The target is an HPt (histidine-containing phosphotransfer) domain protein from Gammaproteobacteria, a type of module that relays phosphoryl groups in signalling. The site is a mostly helical surface where acidic side chains lie beside a patch of leucines and valines, with a stretch rich in small residues nearby.

The target sequence is: MVVHLDALQLKELKEVLEDEFRVLVETYLQDAVLRLGLMRKAYSEGDNDAGRQAAHSLKGASANLGANQLSALCEKVEHNAKAGNLSGCEELIGQVEAEFGHVKRELTQMIA

The binder is an antibody Fv, which starts as: VH: EVQLQQSGPELVKPGASVKMSCKASGYTFTDFTMHWVKQKPGQGLEWIGYIVPESGETKYNEKFKGKATLTSDKSSSTAYMELSSLTSEDSAVYYCARLSVFRYWGQGTLVTVSA VL: DIVMTQSPATLSVTPGDRVSLSCRASQSVFSNLHWYRQKSHESPRLLIKYAKFRNSGIPSRFSGSGSGSDFTLSINSVEPEDVGVYYCQNTLYNTITFGSGTKLEIK

All structures and binding outcomes here are model predictions, with no assay behind them. Numbering runs sequentially along each chain. Antibody residues are marked heavy or light, and the rest belong to the target.

At the start, the heavy chain faces target Lys11, Glu12, Glu15 and Glu18. The light chain covers the hydrophobic patch around target Val16 and Leu17 and reaches across to Gly60, Ala63 and Asn64. Each round mutates the incumbent, the best design so far.

What happens when light Tyr93, in CDR-L3, goes to Trp? Predicted binding is about the same, and the starting design stays. Tyrosine rests against target Ala63, and the larger indole covers Gly60 as well. Elsewhere, heavy Ser100 loses its hydrogen bonds to target Glu12, which may offset the extra coverage.

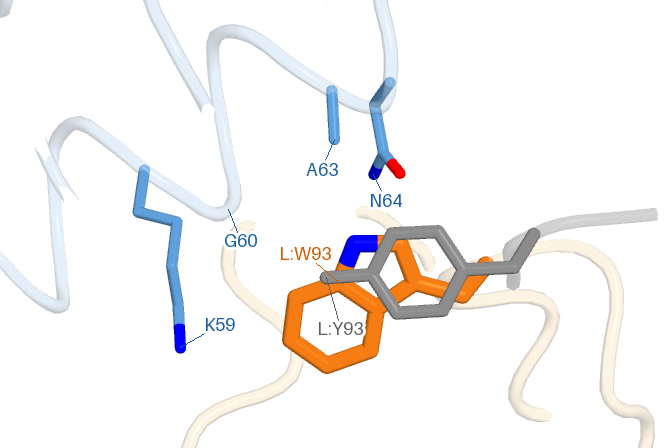
Light Tyr93 to Trp beside target Lys59, Gly60, Ala63 and Asn64, with the old side chain gray, the new one orange and target residues blue. These views use one predicted model apiece and draw its polar contacts as dashes; the text goes by what most predictions agree on, which may be fewer bonds.

What about heavy Asp31 to Asn together with heavy Val101 to Met? Predicted binding is far weaker. In the incumbent, heavy Asp31 forms a salt bridge with target Lys11 and heavy Val101 sits against Val16. The variant cannot be placed with confidence, so its contacts are unknown. Removing the charge or lengthening the compact valine could each be responsible.

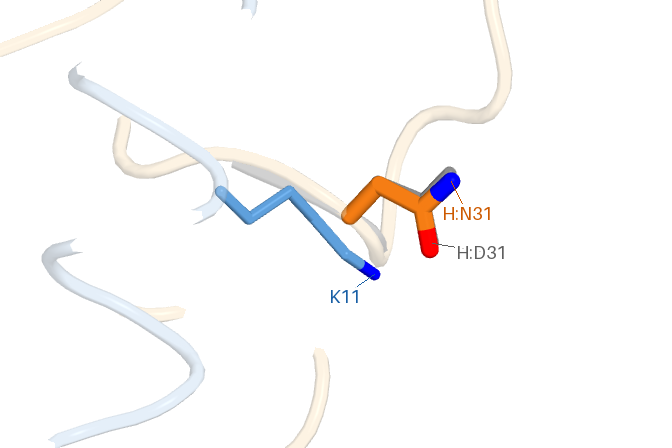
Heavy Asp31 to Asn near target Lys11, with the variant laid onto the earlier design's pose.

How does CDR-H3 respond to heavy Leu99 to Tyr plus heavy Ser100 to Lys? The pair makes predicted binding much weaker. The leucine lies against target Glu12 and Glu15, while the serine hydrogen-bonds to Glu12. Lysine might seem a natural partner for those acids, but no reliable pose emerges. Perhaps the loop cannot accommodate these particular larger side chains together.

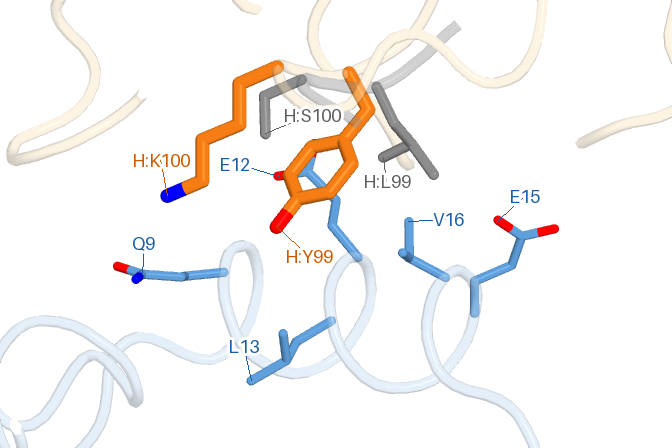
Heavy Leu99 to Tyr and Ser100 to Lys, with target Gln9, Glu12, Leu13, Glu15 and Val16.

What does light Leu92 to Ser do? It leaves predicted binding essentially unchanged, and is not kept. Both residues only graze target Asn64, so there is little to lose. Across the interface, target Glu12 trades its hydrogen bonds with heavy Ser100 for bonds with heavy Thr33, and gains contact with heavy Phe32.

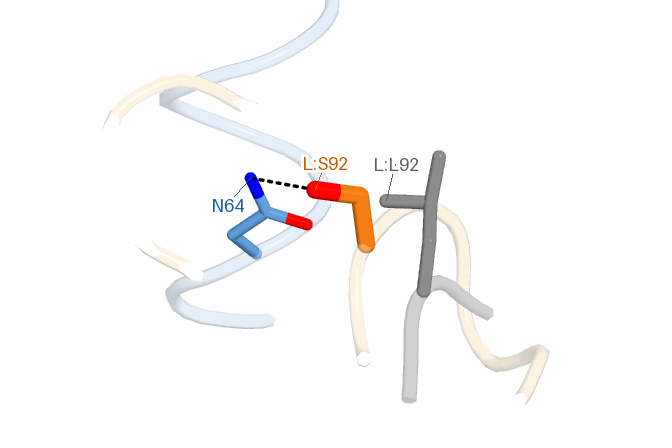
Light Leu92 to Ser beside target Asn64.

And if light Phe30 goes to Met while light Tyr50 goes to Ile? Again predicted binding holds level, and the incumbent stays. Methionine takes over the contact with target Gly60. Isoleucine keeps the tyrosine's contacts with Leu13 and Leu17 but gives up Val16, and Glu12 makes the same switch to heavy Thr33. Neither aromatic ring appears essential when hydrophobic substitutes are supplied.

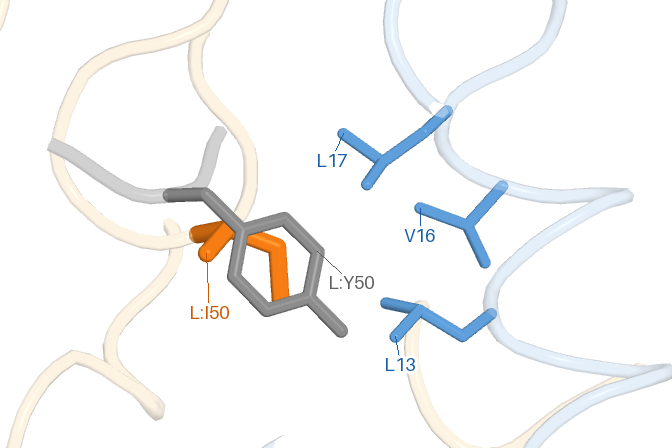
Light Tyr50 to Ile against target Leu13, Val16 and Leu17.

What comes of light Asn32 to Gly with light Leu92 to Lys? Predicted binding is weaker. The asparagine hydrogen-bonds to target Asn64, which the leucine just brushes, and the variant has no trustworthy pose to compare. Glycine may loosen CDR-L1, or lysine may bring a charge with no partner. The pairing leaves this unresolved.

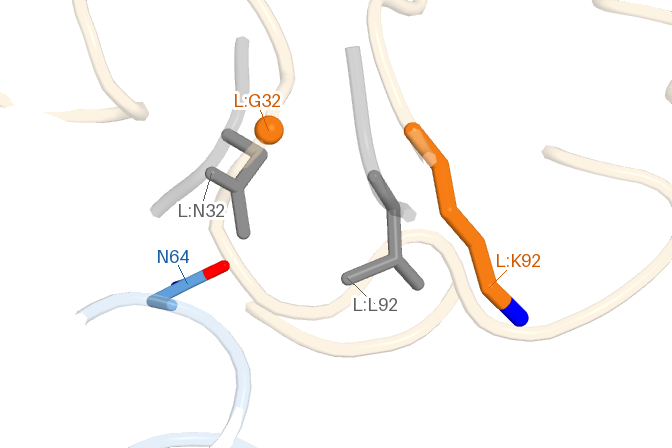
Light Leu92 to Lys and Asn32 to Gly near target Asn64.

How does light Ser31 to Thr, in CDR-L1, fare? Predicted binding is stronger, and this becomes the incumbent. The serine skims target Asn64, while the threonine has no consistent target contact. Glu12 moves over to heavy Thr33 and Phe32, but it does that in two neutral rounds too, so the contacts do not explain the gain. The branched side chain might steady the loop.

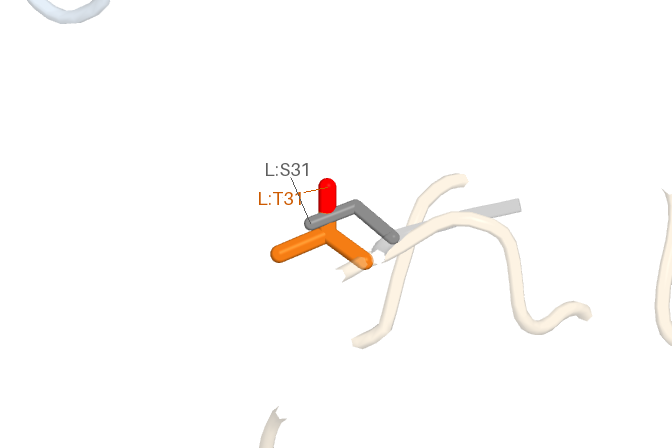
Light Ser31 to Thr, with no target residue close enough to be drawn.

What if the mutation is in the framework, light Lys49 to His? Predicted binding becomes far weaker. Lysine lies against target Val16 and hydrogen-bonds to its backbone. Histidine touches Val16 and Leu17 but loses the bond, probably because the shorter, stiffer side chain cannot reach. Light Thr31 gains a bond to Asn64, while heavy Thr33, Val52 and Leu99 lose packing against Glu12, Leu8 and Val16 respectively. The lysine may help seat the whole Fv.

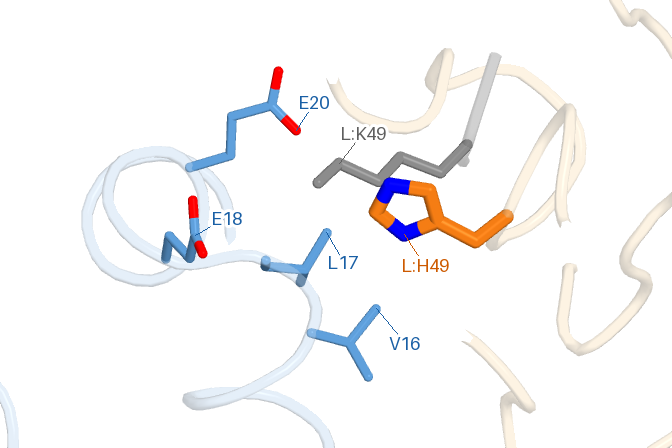
Light Lys49 to His among target Val16, Leu17, Glu18 and Glu20.

Where does heavy Ser100 to Leu, combined with heavy Arg103 to Lys, lead? To stronger predicted binding, so both are carried forward. By now the serine has no stable contact, and leucine only lightly touches target Glu12. Lysine preserves the arginine's salt bridge with Glu18. Such similar contacts leave the improvement unexplained, and neither mutation can take the credit alone.

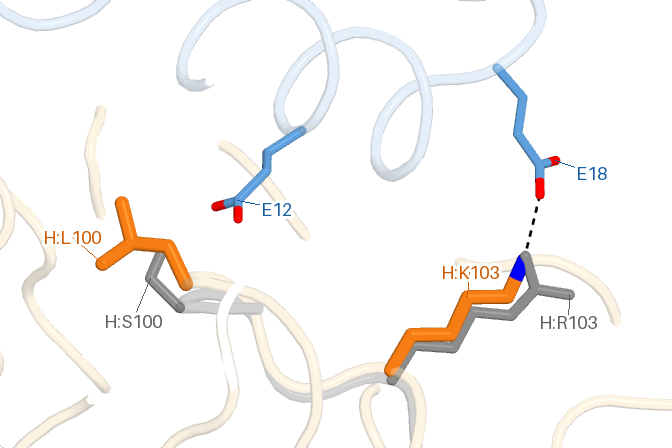
Heavy Arg103 to Lys and Ser100 to Leu, with target Glu12 and Glu18.

What follows from light Asn32 to Ala and light Asn94 to Lys? Predicted binding is stronger, and the pair joins the incumbent. Alanine gives up a hydrogen bond and most of the contact with target Asn64. At light 94, an asparagine that grazes Gln9 becomes a lysine that forms a salt bridge with Asp6. Heavy Leu100 also gains a backbone hydrogen bond to Glu12. The new charge pair is a plausible contributor, though it is not tested separately.

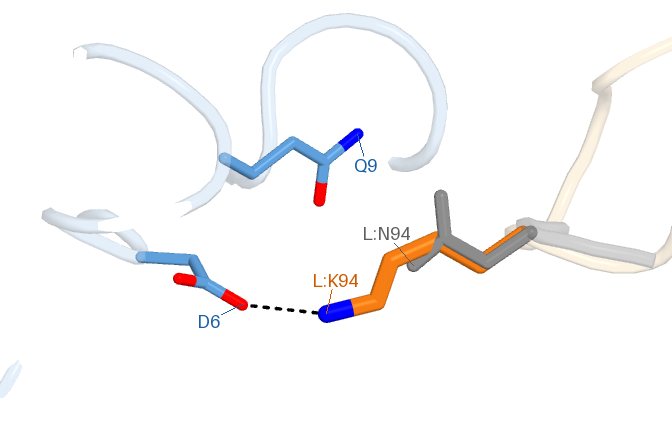
Light Asn94 to Lys beside target Asp6 and Gln9.

Now what about light Ala32 to His? The model predicts far weaker binding. Locally the change looks attractive: alanine hardly reaches target Asn64, whereas histidine presses against it and hydrogen-bonds to its backbone. But the bond from heavy Leu100 to Glu12 disappears. The ring may be too bulky here, gaining its own contacts by shifting the rest of the interface.

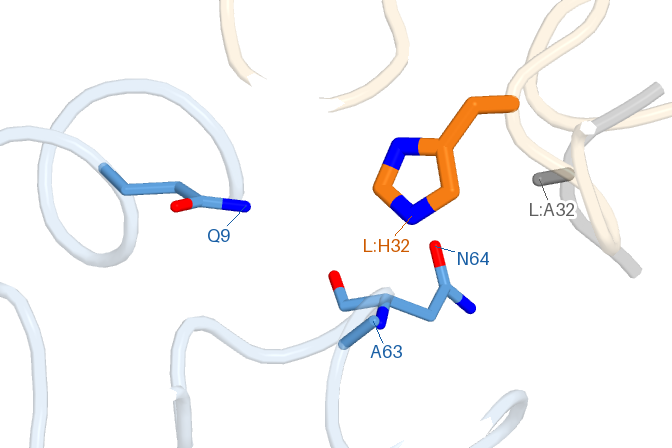
Light Ala32 to His near target Gln9, Ala63 and Asn64.

How do heavy Thr33 to Asn and light Phe30 to His do together? Predicted binding falls a long way. Asparagine keeps the backbone bond to target Glu12 but loses the threonine's other hydrogen bond and its packing. Histidine touches Ala61 in place of the phenylalanine's His56, Ser57 and Gly60. Light Thr31 and Leu92 pick up Asn64, yet heavy Val52 leaves Leu8 and heavy Leu100 loses its bond to Glu12. A looser hold on Glu12 is one likely cause, though either mutation could be involved.

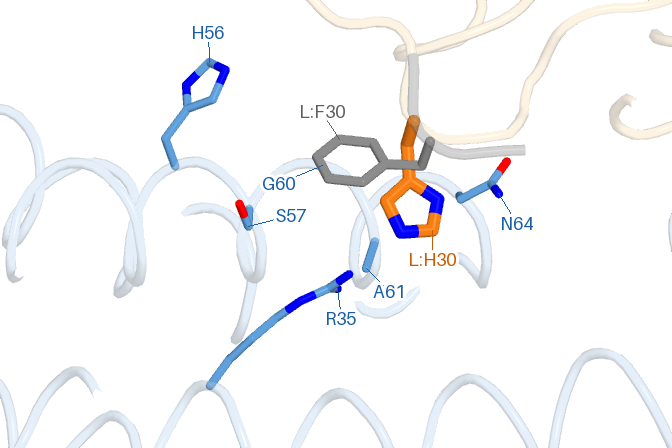
Light Phe30 to His, with target Arg35, His56, Ser57, Gly60, Ala61 and Asn64.

What is the effect of light Phe30 to Asp? Predicted binding is stronger, giving a new incumbent. Aspartate drops the ring's contacts with target His56 and Ser57 but keeps Gly60, adds Ala61, hydrogen-bonds to Asn64 and forms a salt bridge with Arg35. Light Thr31 now bonds to Asn64 too, and light Leu92 settles against Ala63 and Asn64. The charge probably matters, since none of Phe, Met or His makes that bridge.

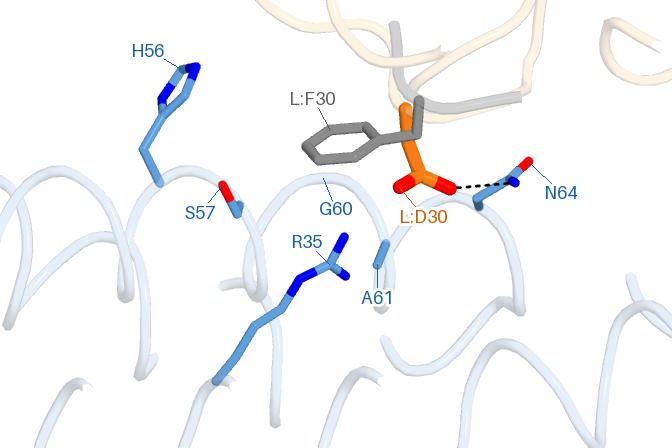
Light Phe30 to Asp, with target Arg35, His56, Ser57, Gly60, Ala61 and Asn64.

What changes with light Thr31 to Asn? Predicted binding is about level, so threonine stays. Its hydrogen bond to target Asn64 gives way to glancing contacts with Leu24 and Asn64. Light Tyr50 gains Leu24, while light Leu92 loses Ala63 and Asn64. The threonine's bond therefore seems dispensable.

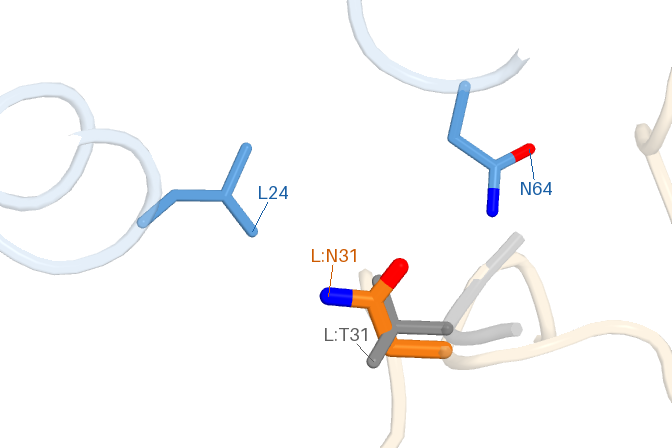
Light Thr31 to Asn beside target Leu24 and Asn64.

How does heavy Val101 to Arg with heavy Lys103 to His turn out? Predicted binding is much weaker. Arginine abandons the valine's contact with target Val16 and merely skims Glu12 and Leu13. Histidine, shorter than lysine and mostly uncharged, loses the salt bridge to Glu18. Heavy Leu99 also lets go of Glu15, heavy Leu100 of Glu12, and light Asp30 of Arg35. An acidic neighborhood apparently does not make every position suitable for a positive charge.

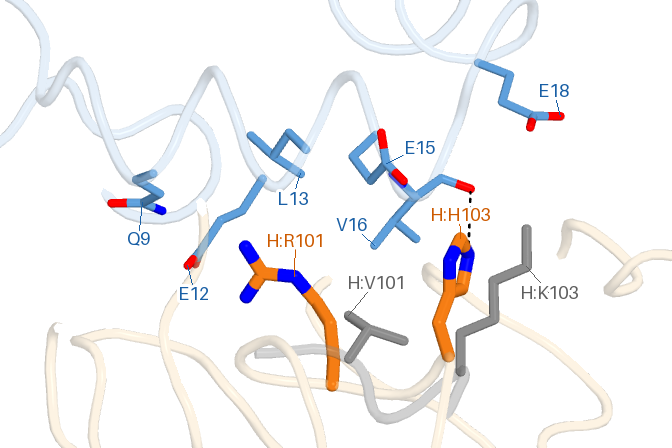
Heavy Val101 to Arg and Lys103 to His, with target Gln9, Glu12, Leu13, Glu15, Val16 and Glu18.

What happens with heavy Asp31 to Gly and heavy Leu99 to Phe? Predicted binding is weaker, and the incumbent stands. Glycine replaces the salt bridge and packing at target Lys11 with a backbone hydrogen bond. Phenylalanine touches the same Glu12, Glu15 and Val16 as leucine, so its bulk adds no partners. The heavy Leu100 bond to Glu12 and the light Asp30 bridge to Arg35 are lost as well. Both the missing charge and the larger ring may contribute.

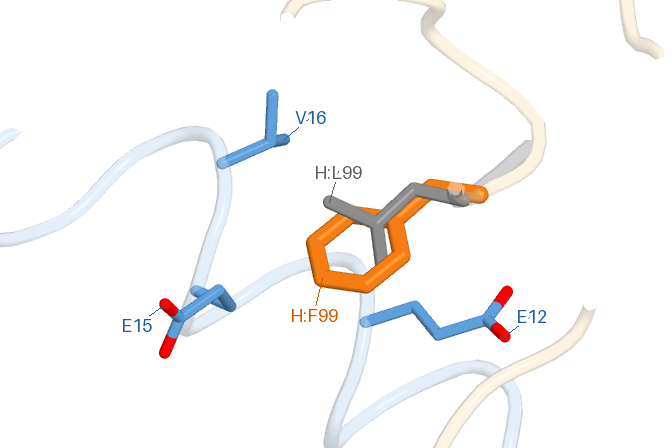
Heavy Leu99 to Phe against target Glu12, Glu15 and Val16.

The best design overall carries heavy Ser100 to Leu and Arg103 to Lys, with light Phe30 to Asp, Ser31 to Thr, Asn32 to Ala and Asn94 to Lys. Its predicted binding is far stronger than that of the starting design, and its interface is modelled with confidence.

Its sequence is: VH: EVQLQQSGPELVKPGASVKMSCKASGYTFTDFTMHWVKQKPGQGLEWIGYIVPESGETKYNEKFKGKATLTSDKSSSTAYMELSSLTSEDSAVYYCARLLVFKYWGQGTLVTVSA VL: DIVMTQSPATLSVTPGDRVSLSCRASQSVDTALHWYRQKSHESPRLLIKYAKFRNSGIPSRFSGSGSGSDFTLSINSVEPEDVGVYYCQNTLYKTITFGSGTKLEIK

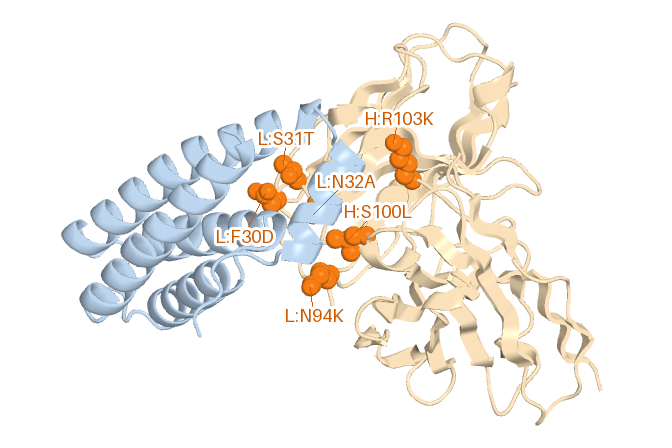
The final complex, with the target pale blue, the binder pale orange and the side chains that differ from the start as orange spheres.

What does this target want from a binder? The predictions favor charges placed opposite specific partners. Acids at heavy 31 and light 30 meet target Lys11 and Arg35, while bases at heavy 98, heavy 103 and light 94 meet Glu15, Glu18 and Asp6. Target Glu12 is held by heavy Thr33 and the backbone of heavy Leu100, with heavy Phe32 alongside.

For the hydrophobic patch, they favor aliphatic residues at heavy 99 and 101 against target Val16, and hydrophobic side chains at light 50 and 53 against Leu17. Light Lys49 supplies the reach to bond with the Val16 backbone. Near target Asn64, a small alanine suits light 32, and threonine or asparagine suits light 31.

The clearest things to avoid are histidines at light 32 and 49, each of which sharply weakens predicted binding on its own. Paired mutations also argue, less directly, against aromatics at heavy 99, long side chains at heavy 101, replacing heavy Thr33, and removing the charge at heavy 31 or 103. Throughout, the predictions favor new contacts that leave the rest of the interface intact.